# Design review: an antibody Fv against a Pseudomonas response regulatory domain-containing protein

Target, a Pseudomonas response regulatory domain-containing protein: MINKALRIMIADPEHAQRLRLERDLNRQGYYAIAPVPSLSDLLNLVEYGDRGFDLVLMNASLAGTEGFNLDDFCRDHSSVGQVFIYDLPPQQLTIQSAKIDDRLVFSAVQLPEAASIRRLAHKADLSRLSVIS

Starting Fv, numbered sequentially along each chain: VH: DVQLQESGPSLVKPSQTLSLTCSVTGDSIRRRSNSWIRKFPGNRLEYMGYVSSRGETFYNPSLKSRISITRDTSKNQYYLDLNSVTTEDTATYYCANLFGSYWGQGTLVTVSA VL: DIVLTQSPATLSVTPGNSVSLSCRASQSIGGRLHWYQQKSHESPRLLIKYASILASGIPSRFSGSGSGTDFTLSINSVETEDFGMYFCQQKYSLDRTFGGGTKLEIK

The two are predicted to dock like this:
Amino acid sequence: MINKALRIMIADPEHAQRLRLERDLNRQGYYAIAPVPSLSDLLNLVEYGDRGFDLVLMNASLAGTEGFNLDDFCRDHSSVGQVFIYDLPPQQLTIQSAKIDDRLVFSAVQLPEAASIRRLAHKADLSRLSVIS
Amino acid sequence: DVQLQESGPSLVKPSQTLSLTCSVTGDSIRRRSNSWIRKFPGNRLEYMGYVSSRGETFYNPSLKSRISITRDTSKNQYYLDLNSVTTEDTATYYCANLFGSYWGQGTLVTVSA
Amino acid sequence: DIVLTQSPATLSVTPGNSVSLSCRASQSIGGRLHWYQQKSHESPRLLIKYASILASGIPSRFSGSGSGTDFTLSINSVETEDFGMYFCQQKYSLDRTFGGGTKLEIK
């Protein structure tokens, strides 16, 4: 069974990519989608604090913004579940193997495929339940 | 919207324990983290510490073993206990989310005989 | 410990003019610096996150810059509601040290 209430953010500067990912999520039964084009919009939605996001799909270009730090983000925003960073240059994937937070997943794929998104959404749902207990 | 409100005594005697409550409305604290900050006379801010959504804590070394930050998810509250206070602990005490985007209104606590 | 030194301690300005406030860290902190405003009898208000990213609801006349040890908060065309205290905070280490503050006051 799919948790239709799962809240998912898509953070990607390219409009076509945001639409593709949202369509793929919609076809799988996820409709609580917040597409944002920038790191500023991402941070504004997360820091408001009313309702967190169970899954964030983030293009690596946003994660690499000067001054931004993924470990600080995860530490400061415990209401965010799983974070999937995609389109990461392969050289950076090797460096990122020393991650500090187990909520972070890194990938060199340019755009996540539907099967990968489904697995991430399921993992996010399970992780949400374990925090609640 | 999430709101934070500090409560507790406004006057505490030296050597006693200062105990404050941060009440949270608008969402559950089960998936949230919280921090305590104080502002001394003279406008100096000090980060006191935090408690994570998993119950993990960090305490400012300047407060050593005098500080305890806890929570009760069933009451949707966070707590600050500061033991063995002196007049140097007189300050306005704030609770805030860990990111620093939401703050309570603050509560002035005076430590005096 | 990471020490943040804010300068000047007090800055007097005529509304309509622009100002810059300095925060210097005792060691490199990358961009892990936040800026806050605190007006009299109010709680601190987040202005700038990660050195340069404007917080939600903050007017565009505010901006932040810098990386490493030297950071600047800029206010273009100061308005009367901007007077008050400004603090920087580092988030590089867990003790999350604040600077001593800059008081922005009417000239």

Every structure and effect on binding described here comes from computation, not experiment.

## 1. Heavy 99 and light 32

The predicted verdict on F to Q at heavy position 99 with R to L at light position 32 is reduced binding. In the starting design, the first template, heavy F99 in CDR-H3 rests against target E47, D76 and H77, while light R32 in CDR-L1 forms a salt bridge with target D72. The candidate has no reliable pose, and either loss could be responsible.

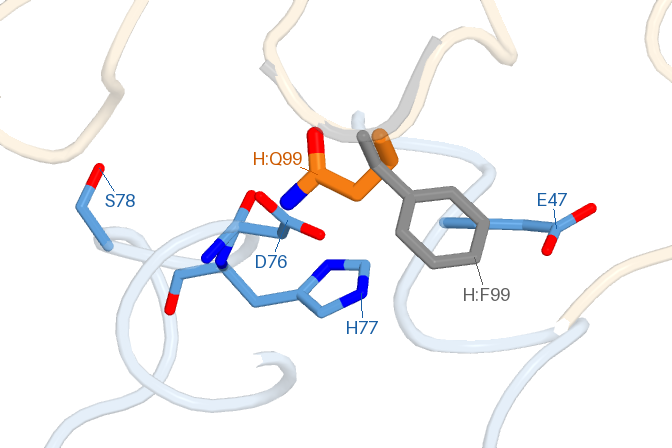
Heavy F to Q at position 99, overlaid on the template's pose, with the old side chain gray, the new one orange and target E47, D76, H77 and S78 blue. These views use one predicted model apiece and draw its polar contacts as dashes; the text follows the consensus of the predictions, so the two can differ.

## 2. Heavy 32 and light 55

R to N at heavy position 32 with A to S at light position 55 — predicted call: much better. Heavy R32 in CDR-H1 only grazes target G49 and S78, whereas heavy N32 hydrogen-bonds to target S78 through its own backbone. Light S55 remains peripheral. A shorter heavy side chain may let the loop settle, though neither edit is tested alone. Both enter the template.

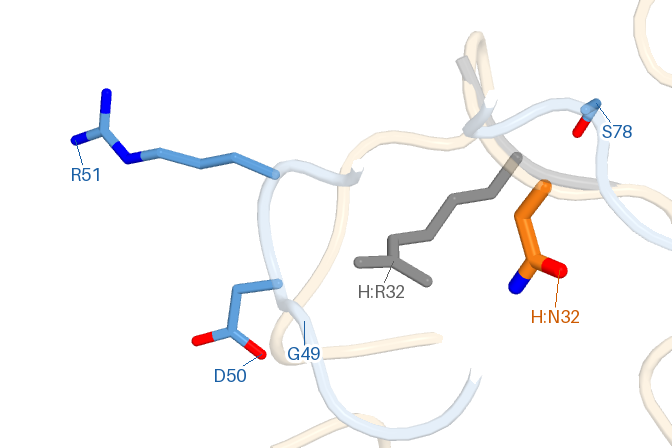
Heavy R to N at position 32, beside target G49, D50, R51 and S78.

## 3. Heavy 99 and light 92

F to P at heavy position 99 with Y to E at light position 92 is expected to lower affinity sharply. Proline keeps contact with target E47 and D76 but loses H77, and heavy R31 loses its salt bridge to target D54. Neither residue at light 92 makes steady contact, although added negative charge may suit this acidic surface poorly.

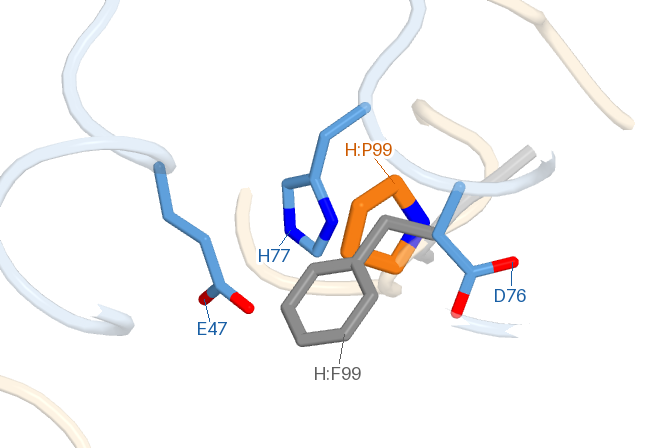
Heavy F to P at position 99, beside target E47, D76 and H77.

## 4. Heavy 99 and light 30

For F to P at heavy position 99 with G to Y at light position 30, the predicted verdict is greatly reduced binding. Light G30 has no lasting target contact, but replacing glycine could strain CDR-L1. With no dependable pose, that possibility cannot be separated from the loss of the heavy F99 ring.

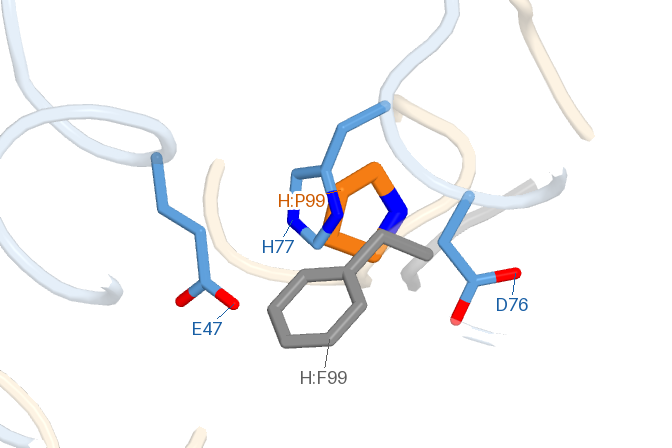
Heavy F to P at position 99, with target E47, D76 and H77.

## 5. Heavy 98 and light 53

L to S at heavy position 98 with I to Q at light position 53 — predicted call: much worse. In the template, heavy L98 lies against target R75 and D76, and light I53 in CDR-L2 covers target L39, S40 and L43. Both edits replace hydrophobic side chains with polar ones, which may explain why no convincing pose emerges.

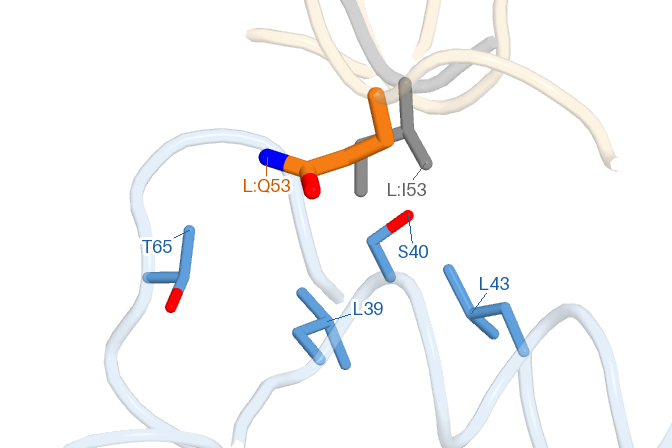
Light I to Q at position 53, beside target L39, S40 and L43.

## 6. Heavy 54 and light 94

R to V at heavy position 54 with L to H at light position 94 is expected to weaken binding greatly. Valine removes a positive charge near target R103, but also the long reach toward target D102, its salt-bridge partner in the starting design. Histidine replaces a leucine resting on target R75. The pose is uncertain, leaving the cause unresolved.

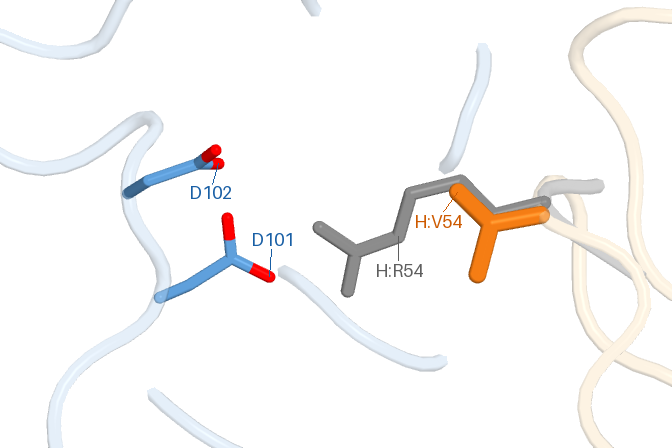
Heavy R to V at position 54, overlaid on the template's pose near target D101 and D102.

## 7. Heavy 31 and heavy 50

The predicted verdict on R to F at heavy position 31 with Y to N at heavy position 50 is far weaker binding. Heavy R31 pairs with target D54 and hydrogen-bonds to the target S79 backbone, which a phenylalanine side chain cannot do. Heavy Y50 only brushes target R75. Losing the arginine is the likelier cause, but there is no reliable pose to inspect.

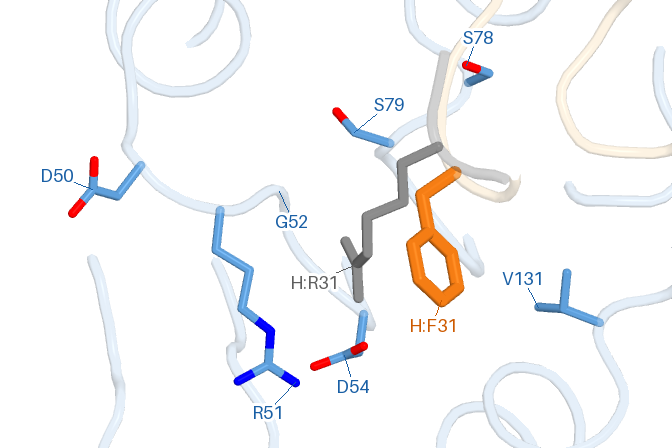
Heavy R to F at position 31, near target D50, D54, S78 and S79.

## 8. Heavy 99 and light 32

F to P at heavy position 99 with R to N at light position 32 — predicted call: better. Light N32 gives up the salt bridge to target D72, escapes the like charge of target R75, and hydrogen-bonds to the backbone of target G67 and N69. The pose shifts, with heavy P99 against target D76 and H77 and heavy R31 reaching the target G49 backbone.

The same proline appears in candidates 3 and 4, so its value seems to depend on the accompanying edit. Both edits join the template.

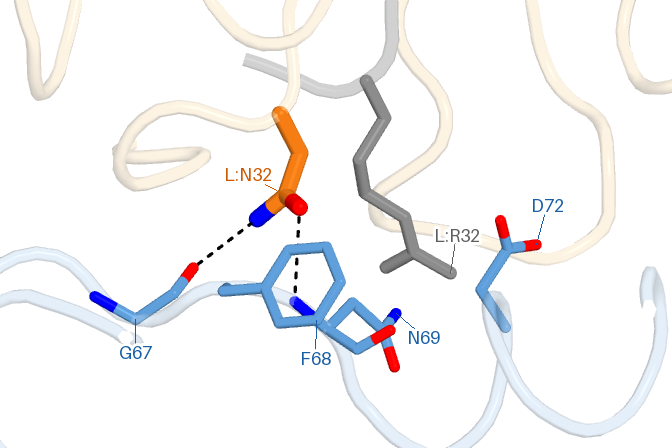
Light R to N at position 32, beside target G67, F68, N69 and D72.

## 9. Heavy 53

S to G at heavy position 53 is expected to raise affinity. This CDR-H2 serine hydrogen-bonds to the backbone of target C74, R75 and S78, while glycine offers only a bond from its own backbone to target S78. However, heavy R54 gains a backbone bond to target S78, and heavy R31 gains one to target S79. Glycine's small size and flexibility may let the loops seat better. The edit is carried forward.

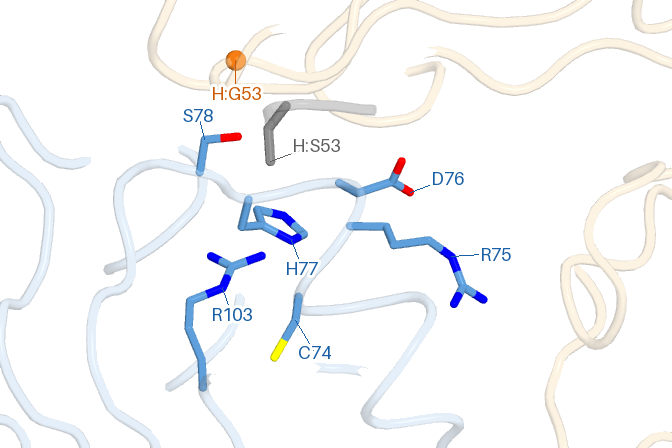
Heavy S to G at position 53, beside target C74, R75, H77 and S78.

## 10. Heavy 30 and heavy 98

For R to W at heavy position 30 with L to F at heavy position 98, the predicted verdict is reduced binding. Tryptophan gains contact with target S79, but heavy F98 loses leucine's packing against target E47 and merely skims D76. Heavy E56 also approaches the like-charged target D101. These costs appear to outweigh the new contact.

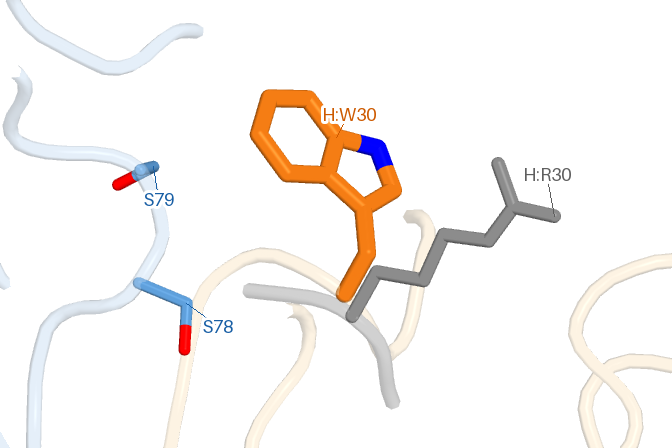
Heavy R to W at position 30, beside target S78 and S79.

## 11. Heavy 33 and light 56

S to R at heavy position 33 with S to V at light position 56 — predicted call: much worse. Heavy S33 fits against target D76, hydrogen-bonding through side chain and backbone. Arginine forms salt bridges with target D72 and D76 but sits near the positive target R75, and backbone bonds to target S78 and S79 disappear. Light V56 adds contact with target N44. Arginine's bulk may displace neighbouring loops, though it is not tested alone.

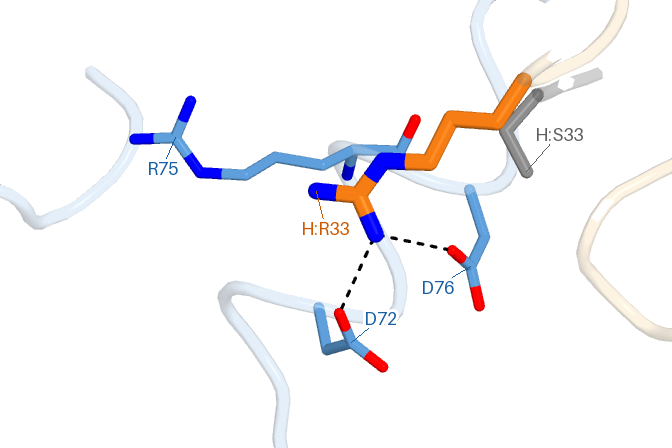
Heavy S to R at position 33, beside target D72, R75 and D76.

## 12. Heavy 31 and light 32

R to W at heavy position 31 with N to H at light position 32 is expected to lower affinity steeply. Heavy R31 now hydrogen-bonds to the backbone of target V46, G49 and D50, and light N32 to that of target N69. The rigid rings probably cannot reproduce this geometry, and the candidate finds no trustworthy pose.

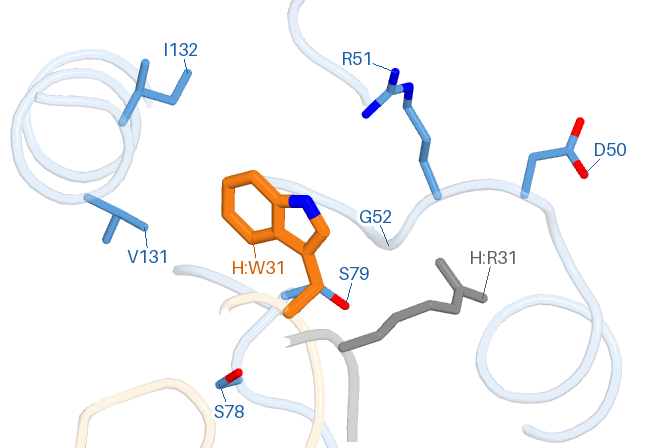
Heavy R to W at position 31, near target D50, R51, S78 and S79.

## 13. Heavy 99

The predicted verdict on P to R at heavy position 99 is greatly reduced binding. Arginine retains proline's contact with target D76 and H77, adds E47 and hydrogen-bonds to the D76 backbone. Yet heavy R31 loses bonds to the backbone of target G49, S78 and S79, and light R96 nears the like-charged target R75. The local gains seem to come at the expense of the wider fit.

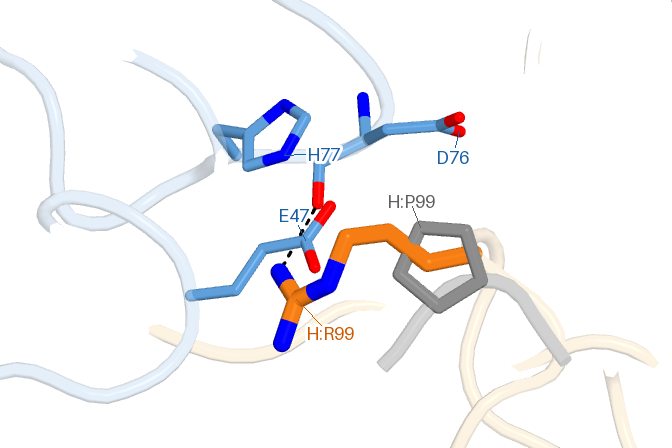
Heavy P to R at position 99, beside target E47, D76 and H77.

## 14. Heavy 33

S to K at heavy position 33 — predicted call: much worse. Serine's close hydrogen bonding with target D76 gives way to no dependable pose. Together with candidate 11, this suggests that a long, positive side chain fits poorly here, despite the nearby acids.

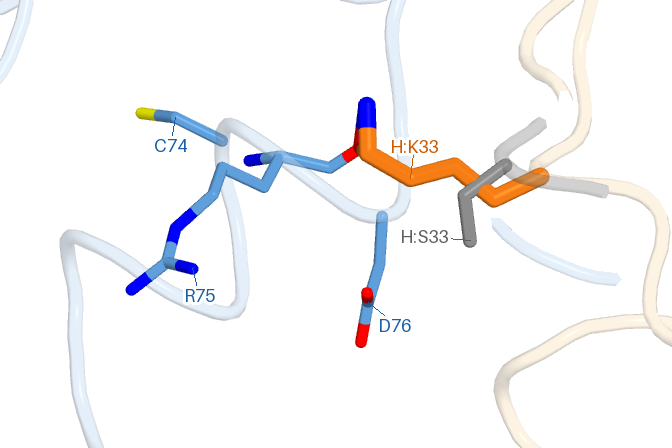
Heavy S to K at position 33, near target C74, R75 and D76.

## 15. Heavy 58

F to Y at heavy position 58 is expected to leave affinity about the same. Phenylalanine lies against target R75, while tyrosine makes no steady contact, so this packing probably contributes little. The template keeps heavy F58.

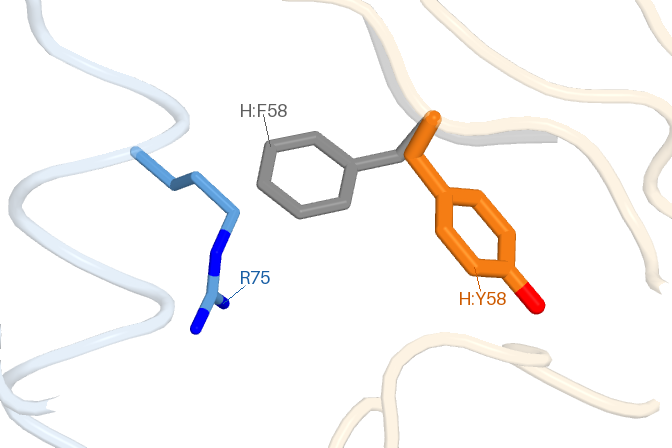
Heavy F to Y at position 58, near target R75.

## 16. Heavy 52 and light 92

For S to Q at heavy position 52 with Y to F at light position 92, the predicted verdict is far weaker binding. Light 92 keeps its backbone bond to target N69. Glutamine engages target R75, which serine only grazes, but heavy R54 loses its bond to target S78 and light R96 moves near target R75. Crowding of CDR-H2 is plausible, though unproven.

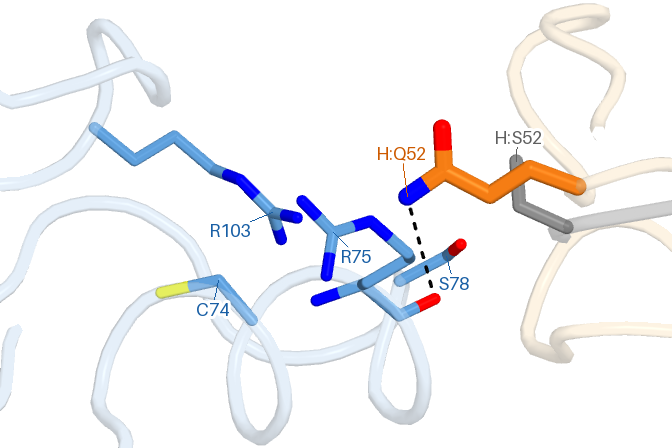
Heavy S to Q at position 52, beside target C74, R75 and S78.

## 17. Heavy 31 and light 53

R to K at heavy position 31 with I to T at light position 53 — predicted call: worse. Lysine keeps the charge and the bond to the target G49 backbone, but loses those to target V46 and D50, which arginine's branched tip can span. Threonine retains target S40 but loses L39. Either loss could matter.

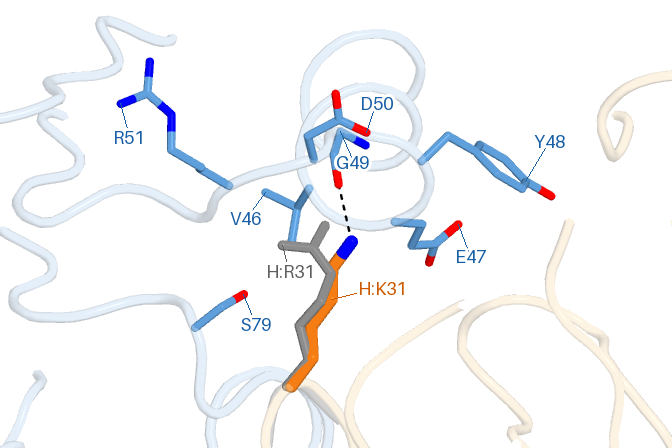
Heavy R to K at position 31, beside target V46, G49, D50 and S79.

## The resulting design

Candidate 9 is the best overall, with a confidently modelled interface and far better predicted binding than the start. It carries heavy R to N at position 32, S to G at 53 and F to P at 99, plus light R to N at position 32 and A to S at 55.

Its sequence: VH: DVQLQESGPSLVKPSQTLSLTCSVTGDSIRRNSNSWIRKFPGNRLEYMGYVSGRGETFYNPSLKSRISITRDTSKNQYYLDLNSVTTEDTATYYCANLPGSYWGQGTLVTVSA VL: DIVLTQSPATLSVTPGNSVSLSCRASQSIGGNLHWYQQKSHESPRLLIKYASILSSGIPSRFSGSGSGTDFTLSINSVETEDFGMYFCQQKYSLDRTFGGGTKLEIK

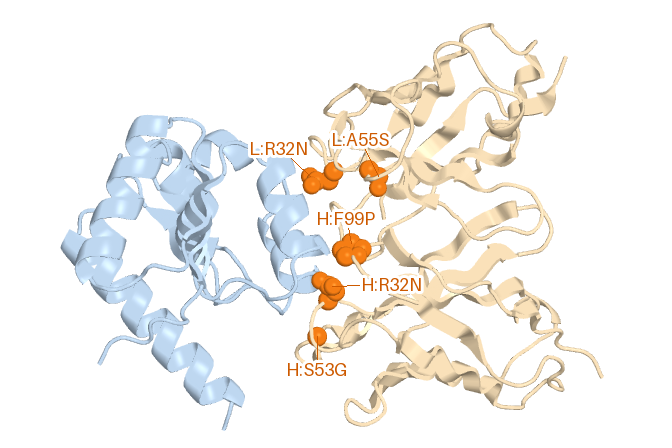
The final complex, with the target pale blue, the binder pale orange and side chains that differ from the start as orange spheres.

## What the target wants

The predictions favor arginine at heavy 31, bonding to the backbone of target V46, G49 and D50, and small residues at heavy 33 and 53, close to target D76 and S78. Proline at heavy 99 is favored alongside asparagine at light 32, which reaches the target N69 backbone.

The modelled salt bridges join light K91 and R96 to target D72 and D76, light K49 to target E47, and heavy R54 to target D102, although those light-chain positions are never varied. Hydrophobic packing comes from light Y50 and I53 on the target patch of L39, L43 and F68, and from heavy L98 against target E47.

The predictions argue against long, positive side chains at heavy 33 and 99 and, less firmly because the edits are paired, against rings at heavy 31, bulk at heavy 52 and polar residues at light 53. They tend to favor preserving the backbone bonds around target S78 and S79 over adding contacts that disturb them.